# Fitting a minibinder to a Chryseobacterium DUF7674 protein

The starting design was a 92-residue helical minibinder, set against a DUF7674 domain-containing protein from Chryseobacterium, or possibly one domain of it. Every structure and binding effect described here was computed, not measured.

Target sequence: MEKELILNLFNRIPDFKTKFDLDDDDPLFIVFGGLGTYIEELHNSKYKIVKYNIKSATIKNDQDILNIIFNYLSEIFNNDDQEIHNLINVSVWEVIPTLKHGYVIAKDFMSDLMYSEFLKNYPYENHKNDWDNENYYSEEELRRIFEPDSADL

Starting binder: MSDEKIVEKALKILKKLLKQFGIELTEEMEEKIYDAKEEIKRKGIELFIGIVIAIGVEELEKNAGGDKKLKRRIKNLSNEKIESLIEYIEKV

Predicted structure:
Amino acid sequence: MEKELILNLFNRIPDFKTKFDLDDDDPLFIVFGGLGTYIEELHNSKYKIVKYNIKSATIKNDQDILNIIFNYLSEIFNNDDQEIHNLINVSVWEVIPTLKHGYVIAKDFMSDLMYSEFLKNYPYENHKNDWDNENYYSEEELRRIFEPDSADL
Amino acid sequence: MSDEKIVEKALKILKKLLKQFGIELTEEMEEKIYDAKEEIKRKGIELFIGIVIAIGVEELEKNAGGDKKLKRRIKNLSNEKIESLIEYIEKV
Repeated sequence: MEKELILNLFNRIPDFKTKFDLDDDDPLFIVFGGLGTYIEELHNSKYKIVKYNIKSATIKNDQDILNIIFNYLSEIFNNDDQEIHNLINVSVWEVIPTLKHGYVIAKDFMSDLMYSEFLKNYPYENHKNDWDNENYYSEEELRRIFEPDSADL
Repeated sequence: MSDEKIVEKALKILKKLLKQFGIELTEEMEEKIYDAKEEIKRKGIELFIGIVIAIGVEELEKNAGGDKKLKRRIKNLSNEKIESLIEYIEKV
């Protein structure tokens, strides 16, 4: 268990530790599970999602916080450590296909490398029916999800 | 490590897991977990951890209703995190 990962995460995302009642010595999957939940809350804020009961507050600066989270994830993902890749996949990426606009969040906020690897683990075709009869992706959003990465010629 | 400490660690983690799904740890769940403390001596810590996970999964499933998205997240949770939880609880 890498305490340094947890401490760096707490420093990068102010209030994350307190918001999710996390400790330095919690298992990595608990801490990173909290990150997955934060992504869900930020997604719900960004898209004005109402689920069960209305959440008490819109999260101010939700897009900026999403950028901070995914920049942190990109930094640790680039270390080419398979245990870190597996941790992110099973604790953070697993949340994204369950979100109404999750694949758009992934396309918009992940680096090209992360998005490519995310799609290998969570192909859209395998998860598109997770939303019952309420598929909420527009035709434009579907085009964006499958648009090639913006590599210039 | 004492049985009381093991129960305390298990409750701490279960509370955090449930909170990530918007669910509060109930008095009933705490009582069930404390009642299961006796299984640590009888069958060992692994059986106790299995009981804690089963209690948590049952509560999550009750709150999922017909929500397919929540049910999938619950299924994924139980399959991959048991070993890490065992290691956390057994750590001195």

The binder's helices 1 and 5 lay over a nonpolar patch formed by target Pro27, Phe29 and Ile30, while helix 4 reached toward target Glu40, Asp130 and Trp131. Lysines and arginines met acidic target side chains along the way.

Each round made replacements in the template, meaning the best design so far. Target residues are labelled as such, and all others belong to the binder.

## Round 1: I13F/K16Y/Y88F

Compared with the template, I13F/K16Y/Y88F was predicted to reduce affinity sharply. No reliable pose emerged. In helix 1, Ile13 had rested on target Pro27 and Ile30, and Lys16 had formed salt bridges with target Asp23 and Asp26. Tyr88, in helix 5, had touched target Asp25 and Pro27. Losing the lysine's charge was one plausible cause.

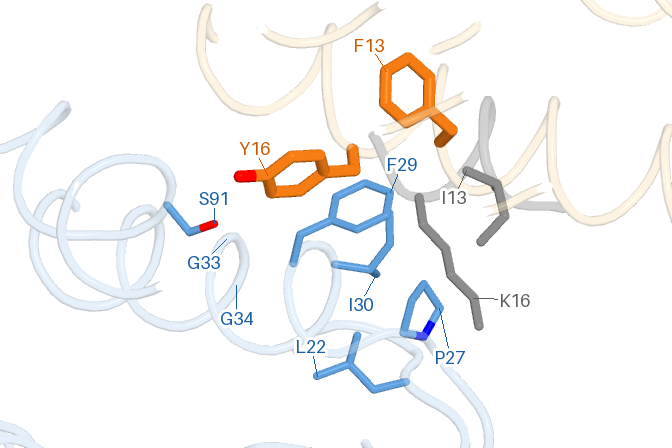
K16Y and I13F near target Pro27 and Ile30, with old side chains gray, new ones orange and target residues blue. The close-ups each come from a single predicted structure, whose polar contacts are dashed; only those that persist from model to model count as bonds in the text.

## Round 2: L17P/N63L/S84I

As far as predicted binding went, L17P/N63L/S84I was strongly detrimental. The variant could not be placed with confidence. Leu17 had packed against target Ile30 and Ser84 against target Phe29, while Asn63 had no lasting contact. Proline lacks a backbone NH, so it may have disrupted helix 1.

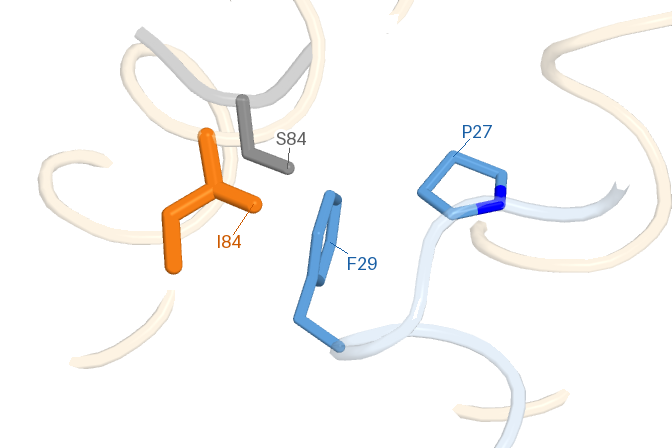
S84I near target Pro27 and Phe29, with the variant laid onto the earlier pose.

## Round 3: L17I/Q20V/S84R

So here was the deal with L17I/Q20V/S84R: it bound worse in the model. Ile17 and Arg84 kept their predecessors' partners, but Val20, in helix 1, could not make Gln20's hydrogen bond to the backbone of target Ile30. Lys81 also lost its salt bridge with target Glu94. Which replacement mattered most was unclear.

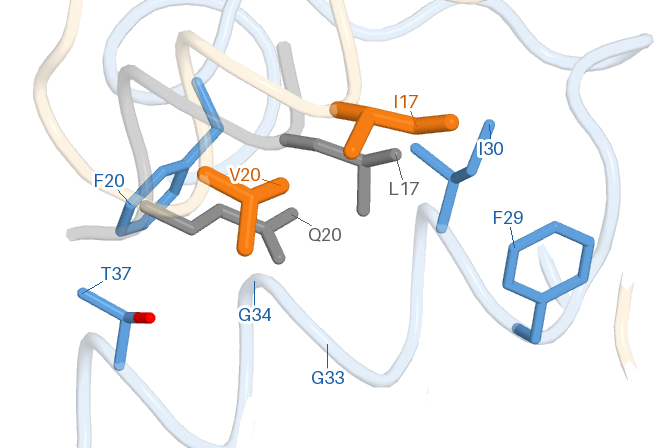
Q20V and L17I beside target Phe29, Ile30, Gly33 and Gly34.

## Round 4: K16H

K16H was predicted to lower affinity relative to the template, and it gave no dependable pose. Besides its salt bridges, Lys16 had donated a hydrogen bond to the backbone of target Asp21. Histidine is shorter and mostly uncharged, and probably could not serve this acidic loop.

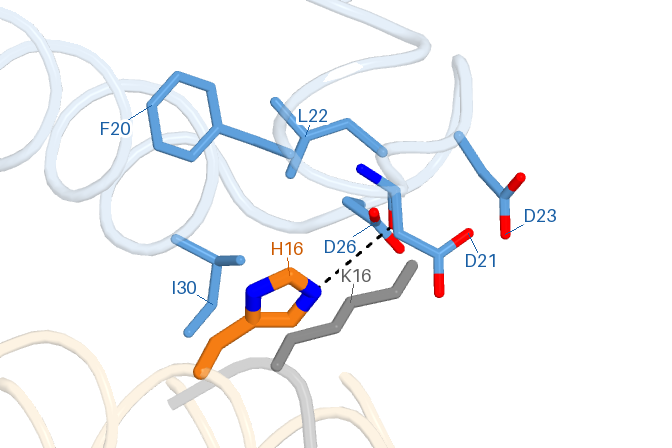
K16H beside target Asp21, Asp23 and Asp26.

## Round 5: L70A/R73F/L85F

For computed binding, L70A/R73F/L85F was about neutral. In helix 4, Phe73 gave up Arg73's salt bridge with target Glu40, but Lys69 took over that partner, perhaps compensating. Phe85 only grazed target Phe29, where Leu85 had packed, and position 70 made no steady contact either way. The template stayed.

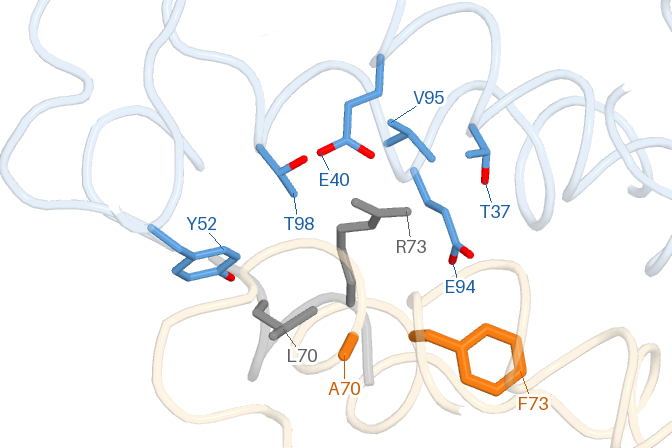
R73F and L70A near target Glu40, Glu94 and Val95.

## Round 6: I13W/K16G/K19H

The I13W/K16G/K19H variant was expected to bind far worse. Its pose was too uncertain to read. Glycine removed the charge at 16 and tends to destabilize helices, while tryptophan may have crowded Ile13's spot on target Pro27 and Ile30. Lys19, also in helix 1, had hardly reached the target.

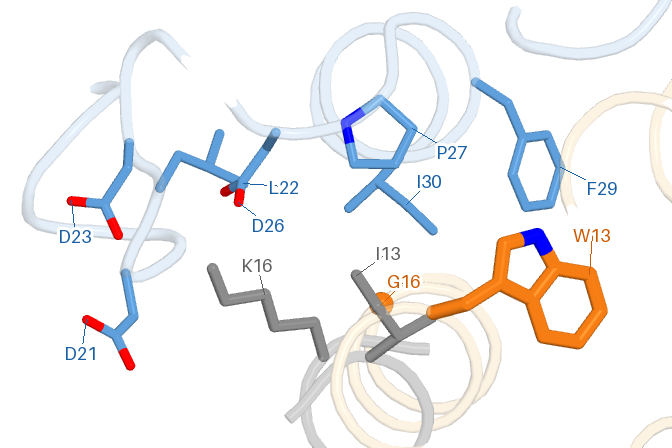
K16G and I13W near target Asp23, Asp26, Pro27 and Ile30.

## Round 7: Q20N

Against the template, Q20N was predicted to enhance affinity. Asn20 kept the hydrogen bond to the backbone of target Ile30 and added one to target Gly34. Packing also spread: Leu17 reached target Phe29, Lys81 target Val90, and Leu85 target Ile30. The shorter side chain may have let the binder settle closer. This became the template.

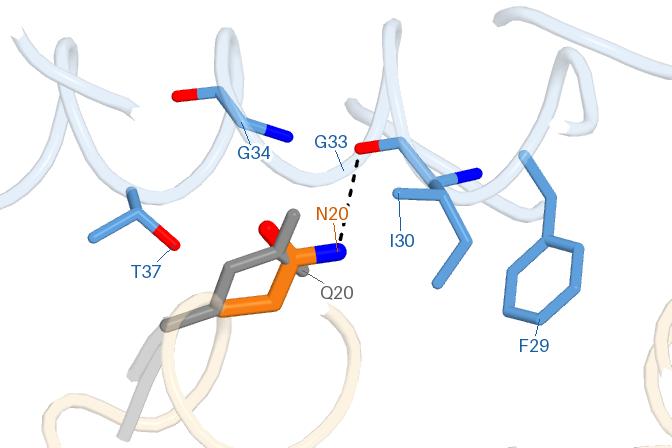
Q20N beside target Ile30, Gly33, Gly34 and Thr37.

## Round 8: K69E/S84P/L85V

Where modelled binding was concerned, K69E/S84P/L85V was very detrimental. Glu69 lost Lys69's packing on target Trp131 and brought negative charge to an acidic region. Val85 slipped off target Ile30 and barely reached target Phe29. Pro84 still touched that ring but may have strained helix 5.

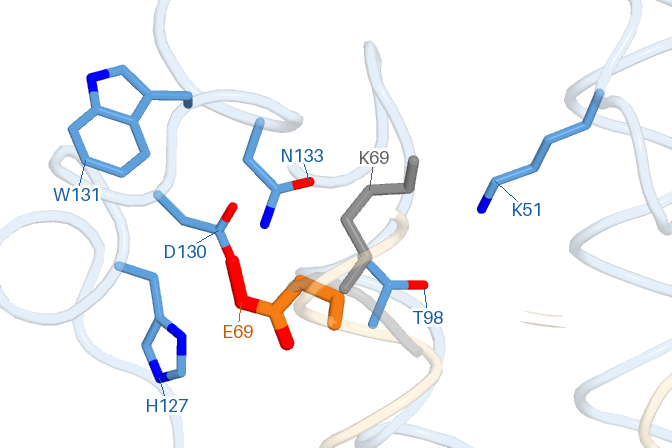
K69E near target Thr98, Asp130 and Trp131.

## Round 9: K19I

Here was the deal with K19I: the prediction had it binding worse. In this template Lys19 lay against target Phe20, and Ile19 did too. Elsewhere, Leu17 lost target Phe29 and Arg73 gained target Val95. These shifts did not clearly explain the decline.

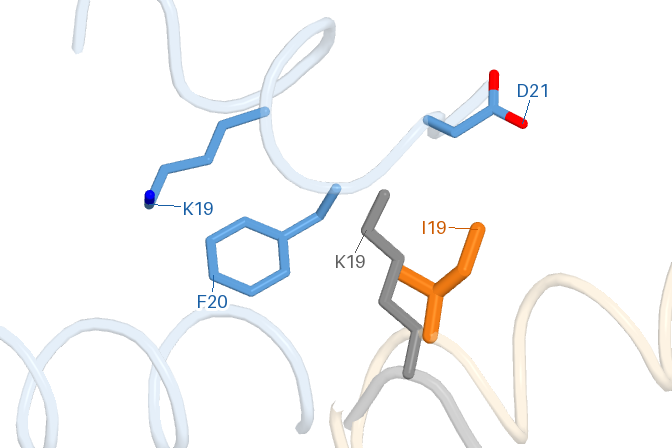
K19I near target Lys19, Phe20 and Asp21.

## Round 10: K19A/N20L/K69R

Compared with the template, K19A/N20L/K69R was predicted to enhance affinity greatly. Leu20 traded asparagine's side-chain hydrogen bonds for packing on target Ile30, keeping its contact with target Gly33 and its backbone bond to target Thr37. Arg69 retained the lysine's partners, added packing on target Asp130 and hydrogen-bonded to the backbone of target Thr98. Ala19 had no steady contact.

Better nonpolar cover and arginine's broad, hydrogen-bonding tip may both have helped, though neither was tested alone. All three replacements were carried forward.

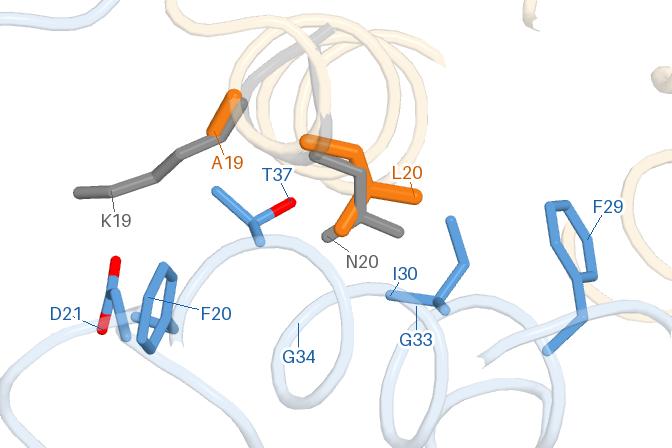
N20L and K19A near target Phe20, Ile30, Gly33 and Thr37.

## Round 11: K68H/R73S/S84M

As for predicted binding, K68H/R73S/S84M was highly detrimental. His68, in helix 4, engaged target Thr98, Asp130 and Trp131, and Met84 packed on target Phe29, where the old residues had only brushed the surface. But Ser73 swapped the salt bridge with target Glu40 for a hydrogen bond to target Glu94. Leu17 also lost target Phe29, and Leu85 target Ile30. The new contacts apparently could not offset the losses.

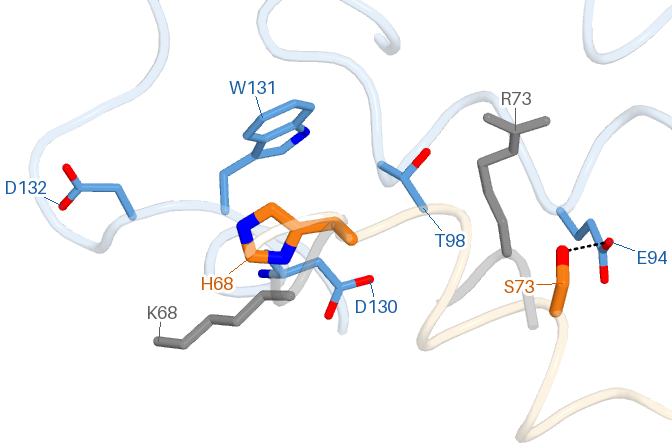
K68H and R73S near target Glu94, Asp130 and Trp131, with the old binder laid onto the new pose.

## Round 12: N76Y

The N76Y variant bound about the same in the model. In helix 4, Asn76's hydrogen bond to target Glu94 gave way to tyrosine packing on that residue, seemingly an even trade. The template kept its asparagine.

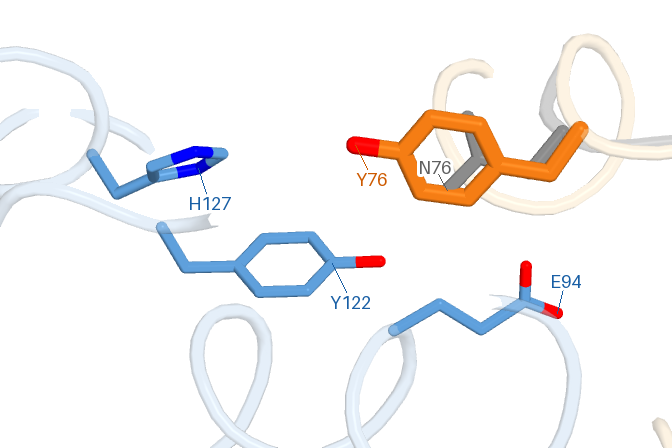
N76Y near target Glu94, Tyr122 and His127.

## Round 13: K5E/G22Q/E90K

K5E/G22Q/E90K was predicted to raise affinity over the template. In the loop after helix 1, Gly22 had merely skimmed target Asn53, whereas Gln22 packed on target Thr37. Positions 5 and 90, in helices 1 and 5, made no steady contact before or after. Gln22 offered the visible explanation, but the charge reversals could have contributed. The trio joined the template.

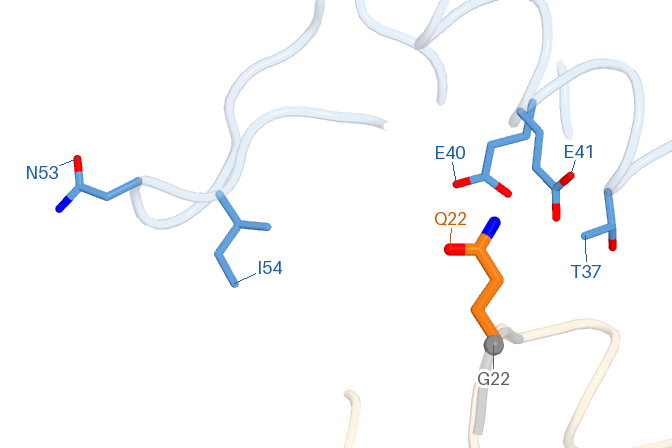
G22Q near target Thr37, Glu41 and Asn53.

## Round 14: Q22V/E80A/K81L

In terms of computed binding, Q22V/E80A/K81L was detrimental. Val22 lost target Thr37. In helix 5, Lys81 had hydrogen-bonded to the backbone of target Val90 and paired with target Glu94, neither of which leucine can do. The pose shifted, putting Leu81 on target Pro27 and Ile30 and the previously free position 80 on target Phe29. The lysine may have helped hold the binder in register.

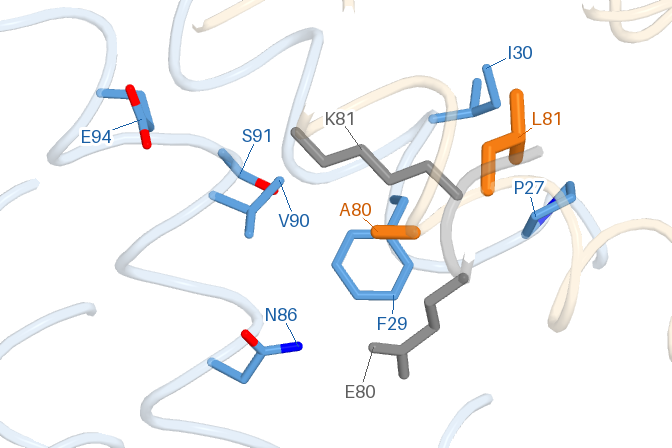
K81L and E80A near target Phe29, Ile30, Val90 and Glu94.

## Round 15: L85Y

So here was the deal with L85Y: it was expected to bind much worse. Leu85 had covered target Phe29 and Ile30, whereas Tyr85 lay on target Pro27 and Ile30. Leu17 lost its hold on the patch altogether. Since phenylalanine at 85 had appeared in a neutral combination, ring size alone may not explain this, and the hydroxyl or the changed surroundings could matter.

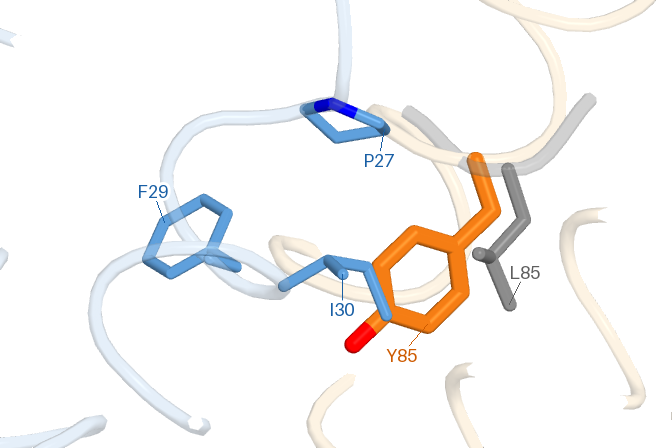
L85Y over target Pro27, Phe29 and Ile30.

## Round 16: K16H

On this later template, K16H was predicted to reduce affinity sharply. Again no trustworthy pose formed. The gains made elsewhere apparently could not stand in for the lysine's bonds to target Asp21, Asp23 and Asp26.

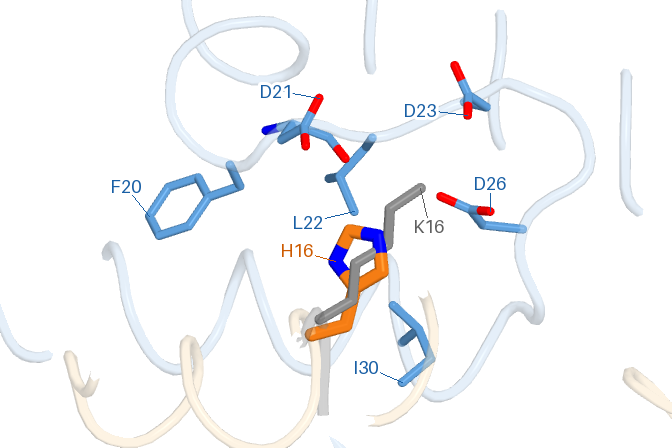
K16H near target Asp21, Leu22, Asp23 and Asp26.

## Round 17: L17F

As far as modelled binding went, L17F was strongly detrimental. Phe17 touched target Phe29 and Ile30 just as leucine had, while Asn76 lost its hydrogen bond to target Glu94. The ring may have fitted less snugly, but the contacts did not account for so large a drop.

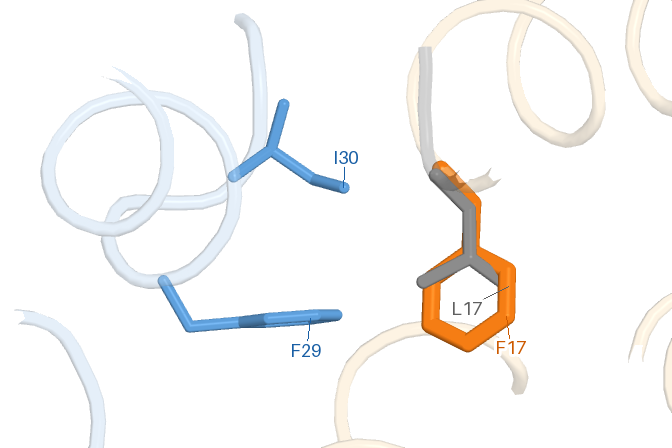
L17F against target Phe29 and Ile30.

## What this target wants from a binder

The best design came from round 13 and carried K5E/K19A/Q20L/G22Q/K69R/E90K. It was predicted to bind far better than the start, with a confidently modelled interface.

Final binder: MSDEEIVEKALKILKKLLALFQIELTEEMEEKIYDAKEEIKRKGIELFIGIVIAIGVEELEKNAGGDKRLKRRIKNLSNEKIESLIEYIKKV

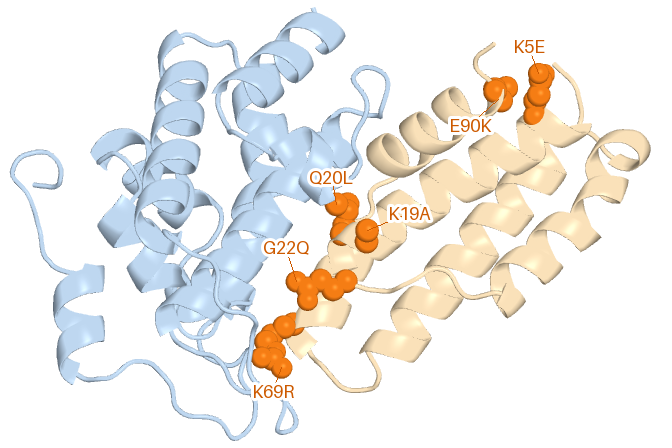
The whole final complex, with the target pale blue, the binder pale orange and side chains that differ from the start as orange spheres.

The predictions favored a nonpolar center made of Leu17, Leu20 and Leu85 over target Phe29 and Ile30, with Ile13 and Tyr88 on target Pro27 and Gln22 on target Thr37. At 20, asparagine improved on glutamine, and leucine belonged to a still better combination.

Around that center they favored long, positive side chains. Lys16, facing target Asp23 and Asp26, had the clearest support, as every variant replacing it lost its pose. The best design also paired Lys81 with target Glu94, Arg73 with target Glu40 and Arg72 with target Asp130, and laid Arg69 against target Thr98 and Trp131. Position 76 accepted either asparagine or tyrosine.

The predictions argued against phenylalanine at 17, tyrosine at 85, isoleucine at 19 and removing the charge at 16. On weaker evidence from combined replacements, they also disfavored prolines in the contacting helices, aromatics at 13, an acid at 69 and leucine at 81.